Biochemist: The target is an ESAT-6-like protein from Actinomycetota, with this sequence: MDNGILVVNFAALQQASADIQKALNTLDSQLGQLERDAAPLVSGWTGEAQQAYEQRQARWRAASQDLQAMLRDIKLAVDDSATDYLDTEKKNVGLFQ

The starting minibinder is: DSELIRKLVREIVKEVDDAVEGIRKRVKKLIKENKDDPEKALELIVDFIDEVIRRLKRRVKAKMALIFRLLKEEEDDDDDDDD

Structural biologist: The structures and binding effects we discuss are predictions, so experiments might show something different.

Biochemist: What does L42Y do in the binder's second helix?

Structural biologist: It is expected to hurt, so the starting design remains the incumbent. Binder Leu42 rests against target Trp45 and Tyr53. Tyrosine keeps both and adds target Ala52, while binder Lys57 loses its packing against target Asp66. Perhaps the larger, more polar ring fits this aromatic patch less comfortably.

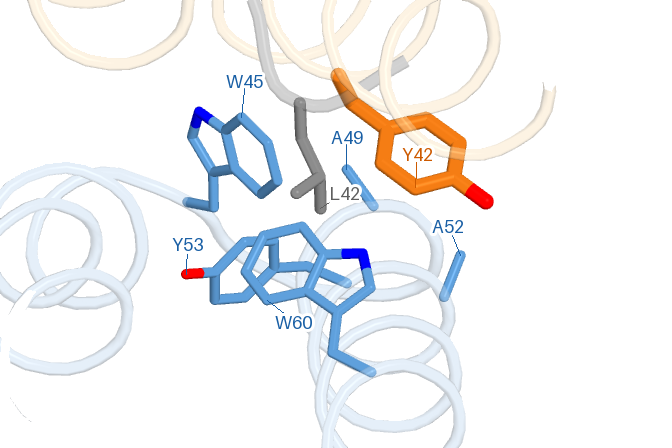
L42Y near target Trp45, Ala52 and Tyr53, with the old side chain gray, the new one orange and target residues blue. Here and below, any dashes link polar atoms that lie close in one sampled model; only those that persist from model to model count as bonds in the text.

Biochemist: How about R24T in the first helix, with P38F, A41F and L71F in the second?

Structural biologist: That is predicted to be strongly deleterious and is dropped. Originally, binder Arg24 meets target Gln33, binder Pro38 meets target Leu41 and Trp45, binder Ala41 grazes target Leu41, and binder Leu71 meets target Ala77. The variant cannot be placed reliably, so its contacts are unknown and no single substitution can be blamed.

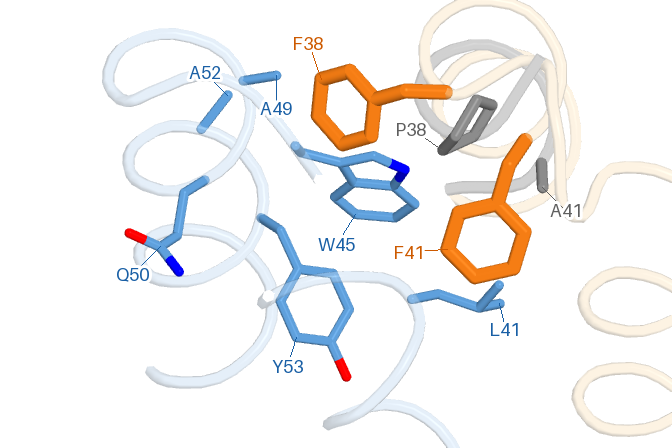
P38F and A41F with target Leu41, Trp45 and Tyr53.

Biochemist: And D50E, K61R and D78L, all in the second helix?

Structural biologist: They are expected to help and become part of the incumbent. Binder Asp78 has no stable partner, whereas leucine lies against target Asp84 and Tyr85. Binder Glu50 keeps the salt bridge to target Arg59, and binder Arg61 strengthens a faint contact with target Met70. Binder Glu75 also stops crowding the similarly charged target Asp84. Added packing and less repulsion plausibly contribute, though their shares are unresolved.

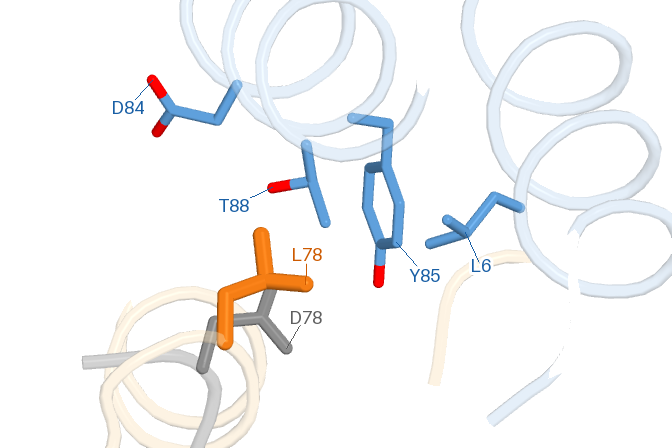
D78L beside target Asp84 and Tyr85.

Biochemist: What follows from D17A in the first helix, plus R61K and L78W?

Structural biologist: The set is expected to hurt, and the incumbent stays. Alanine loses binder Asp17's slight touch on target Thr26, while lysine still meets target Met70. Tryptophan keeps target Tyr85 but trades target Asp84 for Leu6 and Thr88. Its wider reach does not rescue the combination, and the contacts identify no clear culprit.

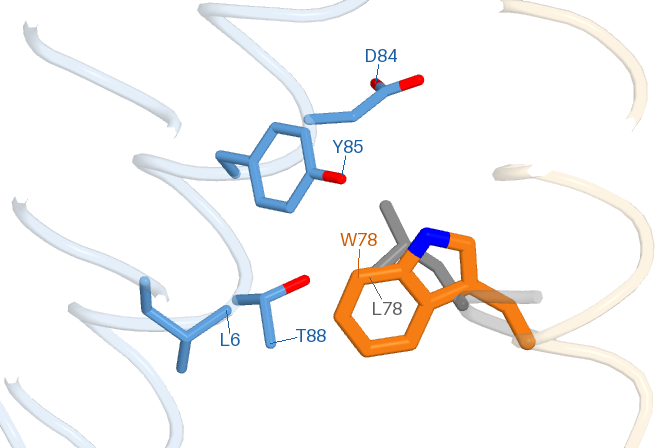
L78W among target Leu6, Asp84, Tyr85 and Thr88.

Biochemist: What about V20T alone, midway along the first helix?

Structural biologist: It is predicted to be neutral and is not kept. Valine contacts target Thr26 and Gln30; threonine, similar in size but carrying a hydroxyl, retains only Gln30. This partly polar patch seems to accept either.

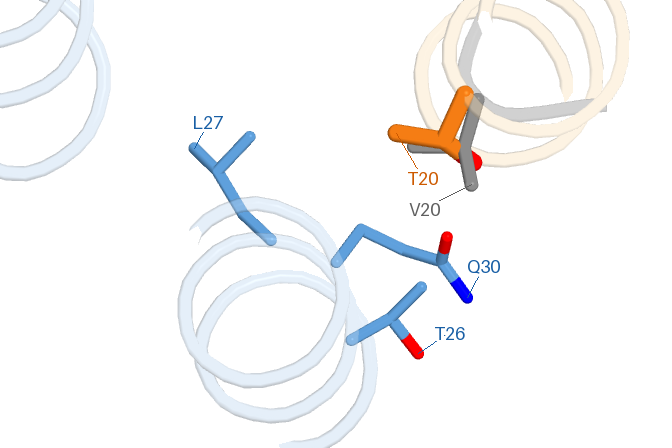
V20T near target Thr26, Leu27 and Gln30.

Biochemist: The next round pairs M64K in the second helix with D82N in the tail.

Structural biologist: The pair is predicted to be beneficial and carries forward. Like methionine, binder Lys64 lies along target Met70 and Ile74, but it also forms a salt bridge with target Asp73. Lysine's hydrocarbon stem and charged tip suit a greasy patch bordered by an acid. Binder position 82 has no lasting contact before or after, making the bridge the likelier explanation, although it is not isolated.

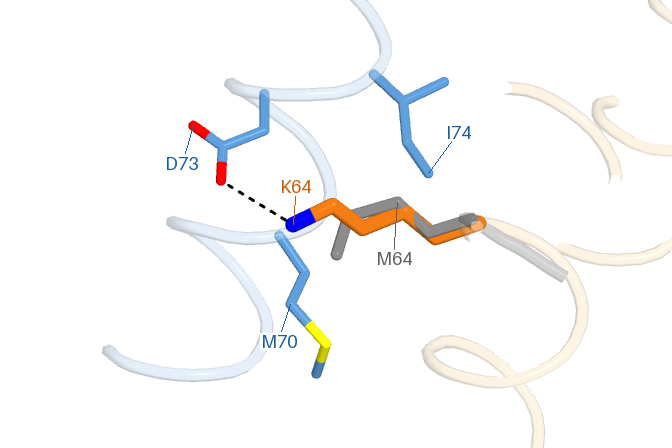
M64K beside target Met70, Asp73 and Ile74.

Biochemist: What does V27F do in the first helix?

Structural biologist: It is expected to help and joins the incumbent. Valine reaches only target Leu34, whereas phenylalanine spans target Leu34, Asp37 and Ala38. Farther away, binder Leu78 picks up target Met1. This substitution comes alone and earns the credit, probably because the ring covers surface beyond valine's reach.

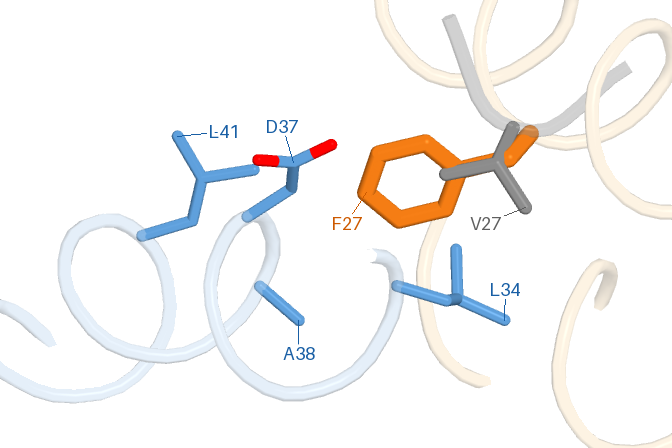
V27F near target Leu34, Asp37 and Ala38.

Biochemist: And E39R, near the start of the second helix?

Structural biologist: The prediction is neutral, so glutamate stays. It only brushes target Trp45 and Ala49, and arginine settles more fully against both, with no evident reward.

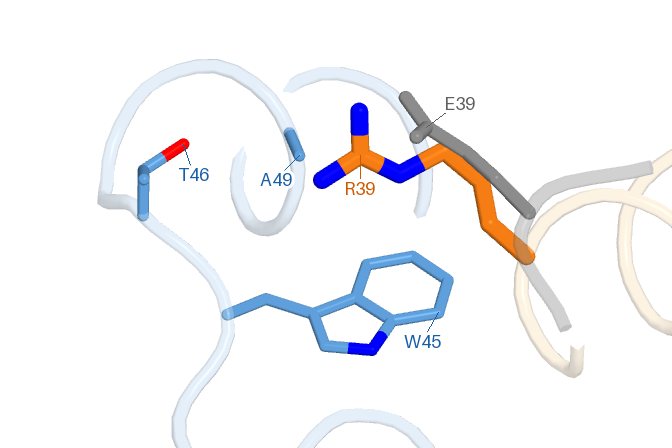
E39R beside target Trp45 and Ala49.

Biochemist: How do V9A, V13Y and V20T in the first helix fare with K57A in the second?

Structural biologist: Together they are predicted to be beneficial, giving a new incumbent. Binder Ala9 keeps valine's contacts with target Ala16 and Ile20. Binder Tyr13 extends from target Asp19 to Lys22 and Ala23, and binder Thr20 exchanges target Thr26 for Leu27 while keeping Gln30. Binder Ala57 surrenders lysine's salt bridge to target Asp66 and most of its packing.

Elsewhere, binder Ile12 gains target Ile20, and binder Arg10 pairs with target Asp19, although it also nears the positive target Lys22. Binder Glu50 loses a bridge to target Arg56. A better seated first helix may outweigh the losses, but no substitution can claim the gain alone.

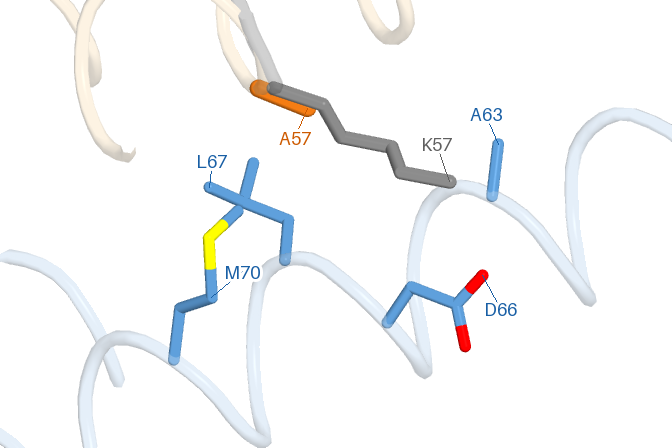
K57A with target Ala63, Asp66, Leu67 and Met70.

Biochemist: What about I53L, in the middle of the second helix?

Structural biologist: It is expected to make little difference, and isoleucine remains. Both isomers nestle among target Leu31, Trp60, Ala63 and Ser64, suggesting that this largely hydrophobic site tolerates either branching pattern.

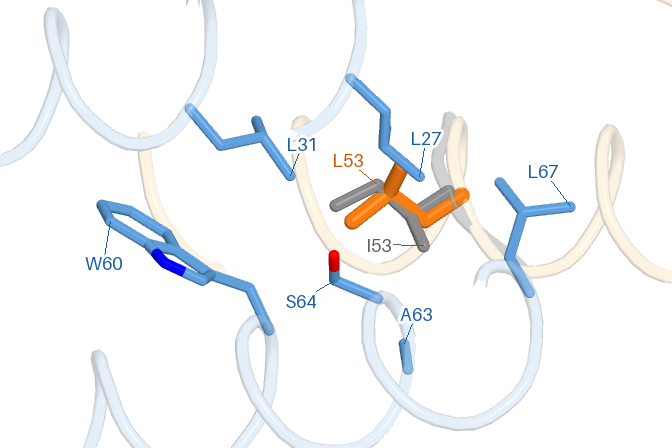
I53L among target Leu31, Trp60, Ala63 and Ser64.

Biochemist: And F27Y, with D47A, I67V and E74A along the second helix?

Structural biologist: That round is predicted to be neutral and is set aside. Tyrosine keeps the ring's contacts with target Leu34 and Asp37 and hydrogen bonds to the backbone of target Ala38. Binder Ala47 loses salt bridges to target Arg56 and Arg59, binder Val67 loosens against target Ile74, and binder Ala74 touches target Tyr85 without glutamate's hydrogen bond. Gains and losses may cancel, or each may be small.

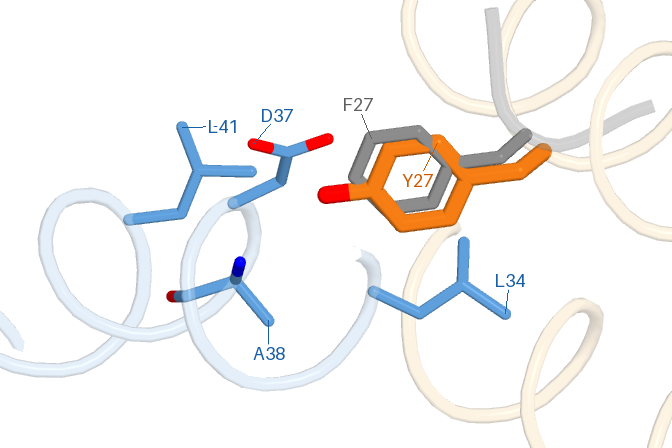
F27Y near target Leu34, Asp37 and Ala38.

Biochemist: What happens with E39K?

Structural biologist: It is expected neither to help nor to hurt, leaving the incumbent unchanged. Lysine leans on target Trp45 just as glutamate now does. Together with the arginine result, this suggests charge matters little here.

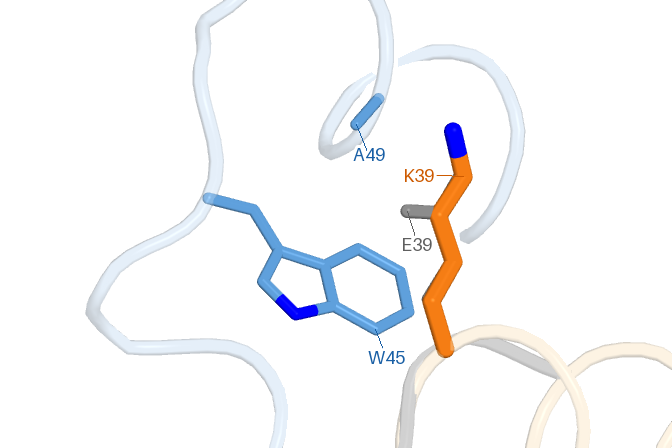
E39K beside target Trp45 and Ala49.

Biochemist: And E3M, at the beginning of the first helix?

Structural biologist: This too is predicted to be neutral and is not adopted. Glutamate skims target Ala12, and methionine only skims target Val8 and Ala12, probably burying little of its hydrophobic surface. Binder Arg10 loses both its bridge to target Asp19 and its unfavorable closeness to target Lys22.

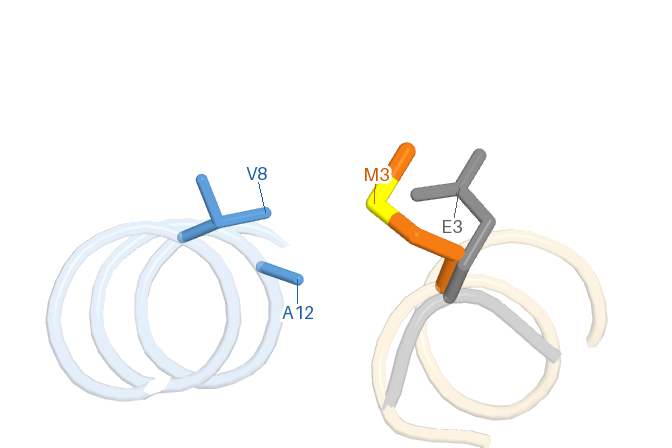
E3M near target Val8 and Ala12.

Biochemist: What comes of Y13K, E39D and D47G together?

Structural biologist: Little change is expected, so none is retained. Binder Lys13 keeps tyrosine's contacts with target Asp19 and Lys22 but loses Ala23. The shorter binder Asp39 leaves target Trp45, and glycine removes the bridges to target Arg56 and Arg59. A new bridge between binder Arg24 and target Asp37 may compensate. Still, binder Asp47 again disappears without a net penalty.

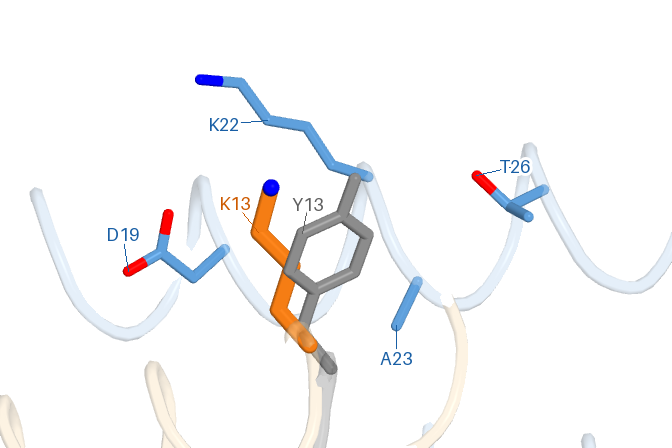
Y13K with target Asp19, Lys22 and Ala23.

Biochemist: How about T20M, R24Q and I53K?

Structural biologist: The combination is predicted to be neutral, and the incumbent holds. Binder Met20 adds target Thr26 to Leu27 and Gln30. Binder Gln24 leaves target Gln30 to touch Gln33 and hydrogen bond with Asp37. Binder Lys53 gives up isoleucine's packing against target Leu31 and Trp60 but hydrogen bonds to target Gln30 and Ser64. Those polar partners may make its charge tolerable.

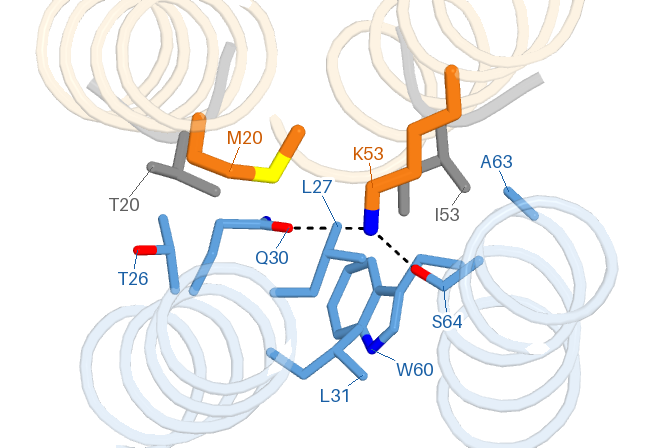
I53K and T20M among target Leu27, Gln30, Trp60 and Ser64.

Biochemist: What does R61Y do?

Structural biologist: Its predicted effect is neutral, so arginine stays. Either side chain rests on target Met70, as lysine also can, so this contact seems to need no particular end group.

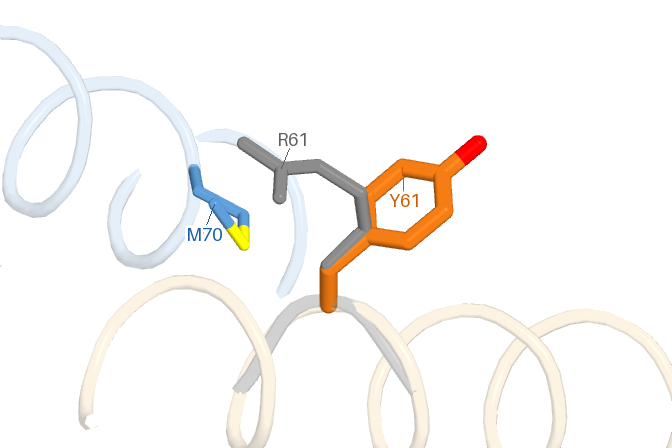
R61Y beside target Met70.

Biochemist: And I23L in the first helix, with P38I and E39Q?

Structural biologist: They are expected to leave binding much the same and are not carried forward. Leucine preserves the contact with target Leu34, and glutamine the one with target Trp45. Binder Ile38, like proline, stays at the fringe, grazing target Leu41 and Trp45. Binder Arg24 again bridges to target Asp37 without an overall gain.

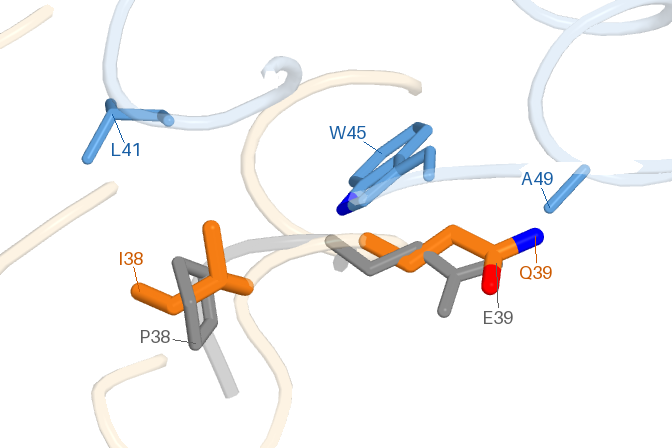
E39Q and P38I near target Leu41, Trp45 and Ala49.

Biochemist: What about R6I, A9E, R10W and D17N, all in the first helix?

Structural biologist: They are expected to hurt badly and are rejected. Binder Ile6 meets target Leu13 in place of Ala12 and Gln15, binder Trp10 loses arginine's bridge to target Asp19, and binder Asn17 remains marginal. Binder Glu9 hydrogen bonds to target Ser17 but puts a charge among target Ala16, Ile20 and Ile74. Burying an acid where valine and alanine fit could be costly, though this round does not isolate that effect.

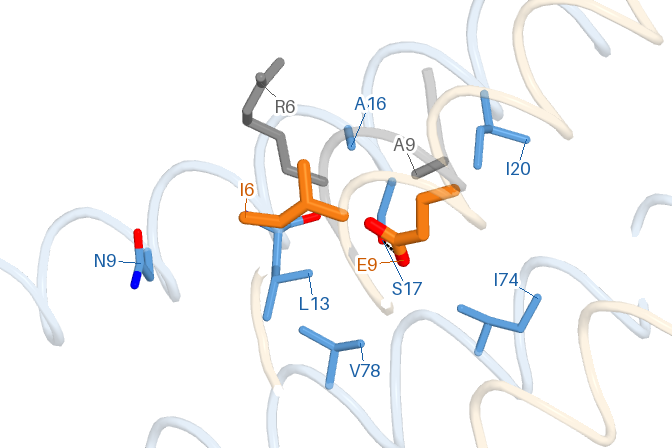
A9E and R6I with target Leu13, Ala16, Ser17, Ile20 and Ile74.

Biochemist: Which design comes out best overall?

Structural biologist: The incumbent carrying V9A, V13Y, V20T, V27F, D50E, K57A, K61R, M64K, D78L and D82N. These are predicted to be strongly beneficial relative to the start, and the interface is modelled with confidence.

Its sequence is: DSELIRKLAREIYKEVDDATEGIRKRFKKLIKENKDDPEKALELIVDFIEEVIRRLARRVRAKKALIFRLLKEEEDDLDDDND

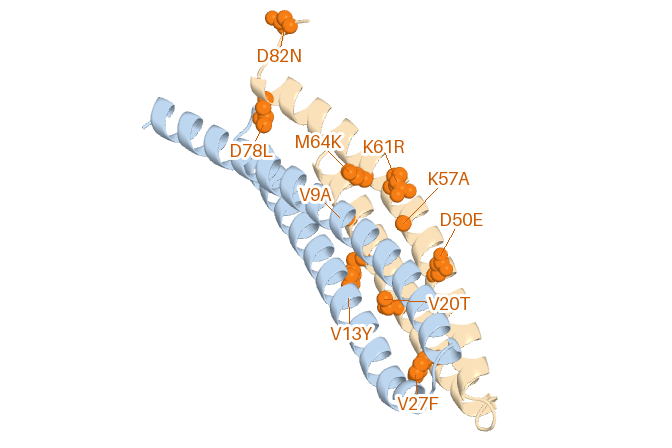
The final complex, with the target pale blue, the binder pale orange and side chains that differ from the start as orange spheres.

Biochemist: So what does this target want from a binder?

Structural biologist: The predictions favor a long hydrophobic face across both helices. Binder Leu42, Val46, Ile49 and Ile53 cover the region of target Trp45, Tyr53 and Trp60, while binder Leu56, Val60, Ile67, Phe68 and Leu71 follow the target from Leu67 to Val78. The clearest single gain is an aromatic ring at binder position 27.

With support only from combinations, they also favor a small nonpolar residue at binder position 9, a long side chain at 13, leucine at 78, an acid at 50 facing target Arg59, and lysine at 64 facing target Asp73. Binder positions 3, 20, 39, 47 and 61 look permissive.

They disfavor tyrosine at binder position 42 and, less certainly, an acid at 9, tryptophan at 78, or simultaneous phenylalanines at 38, 41 and 71. Extra contacts alone do not reliably improve predicted binding; the side chain's size and polarity need to suit the patch it covers.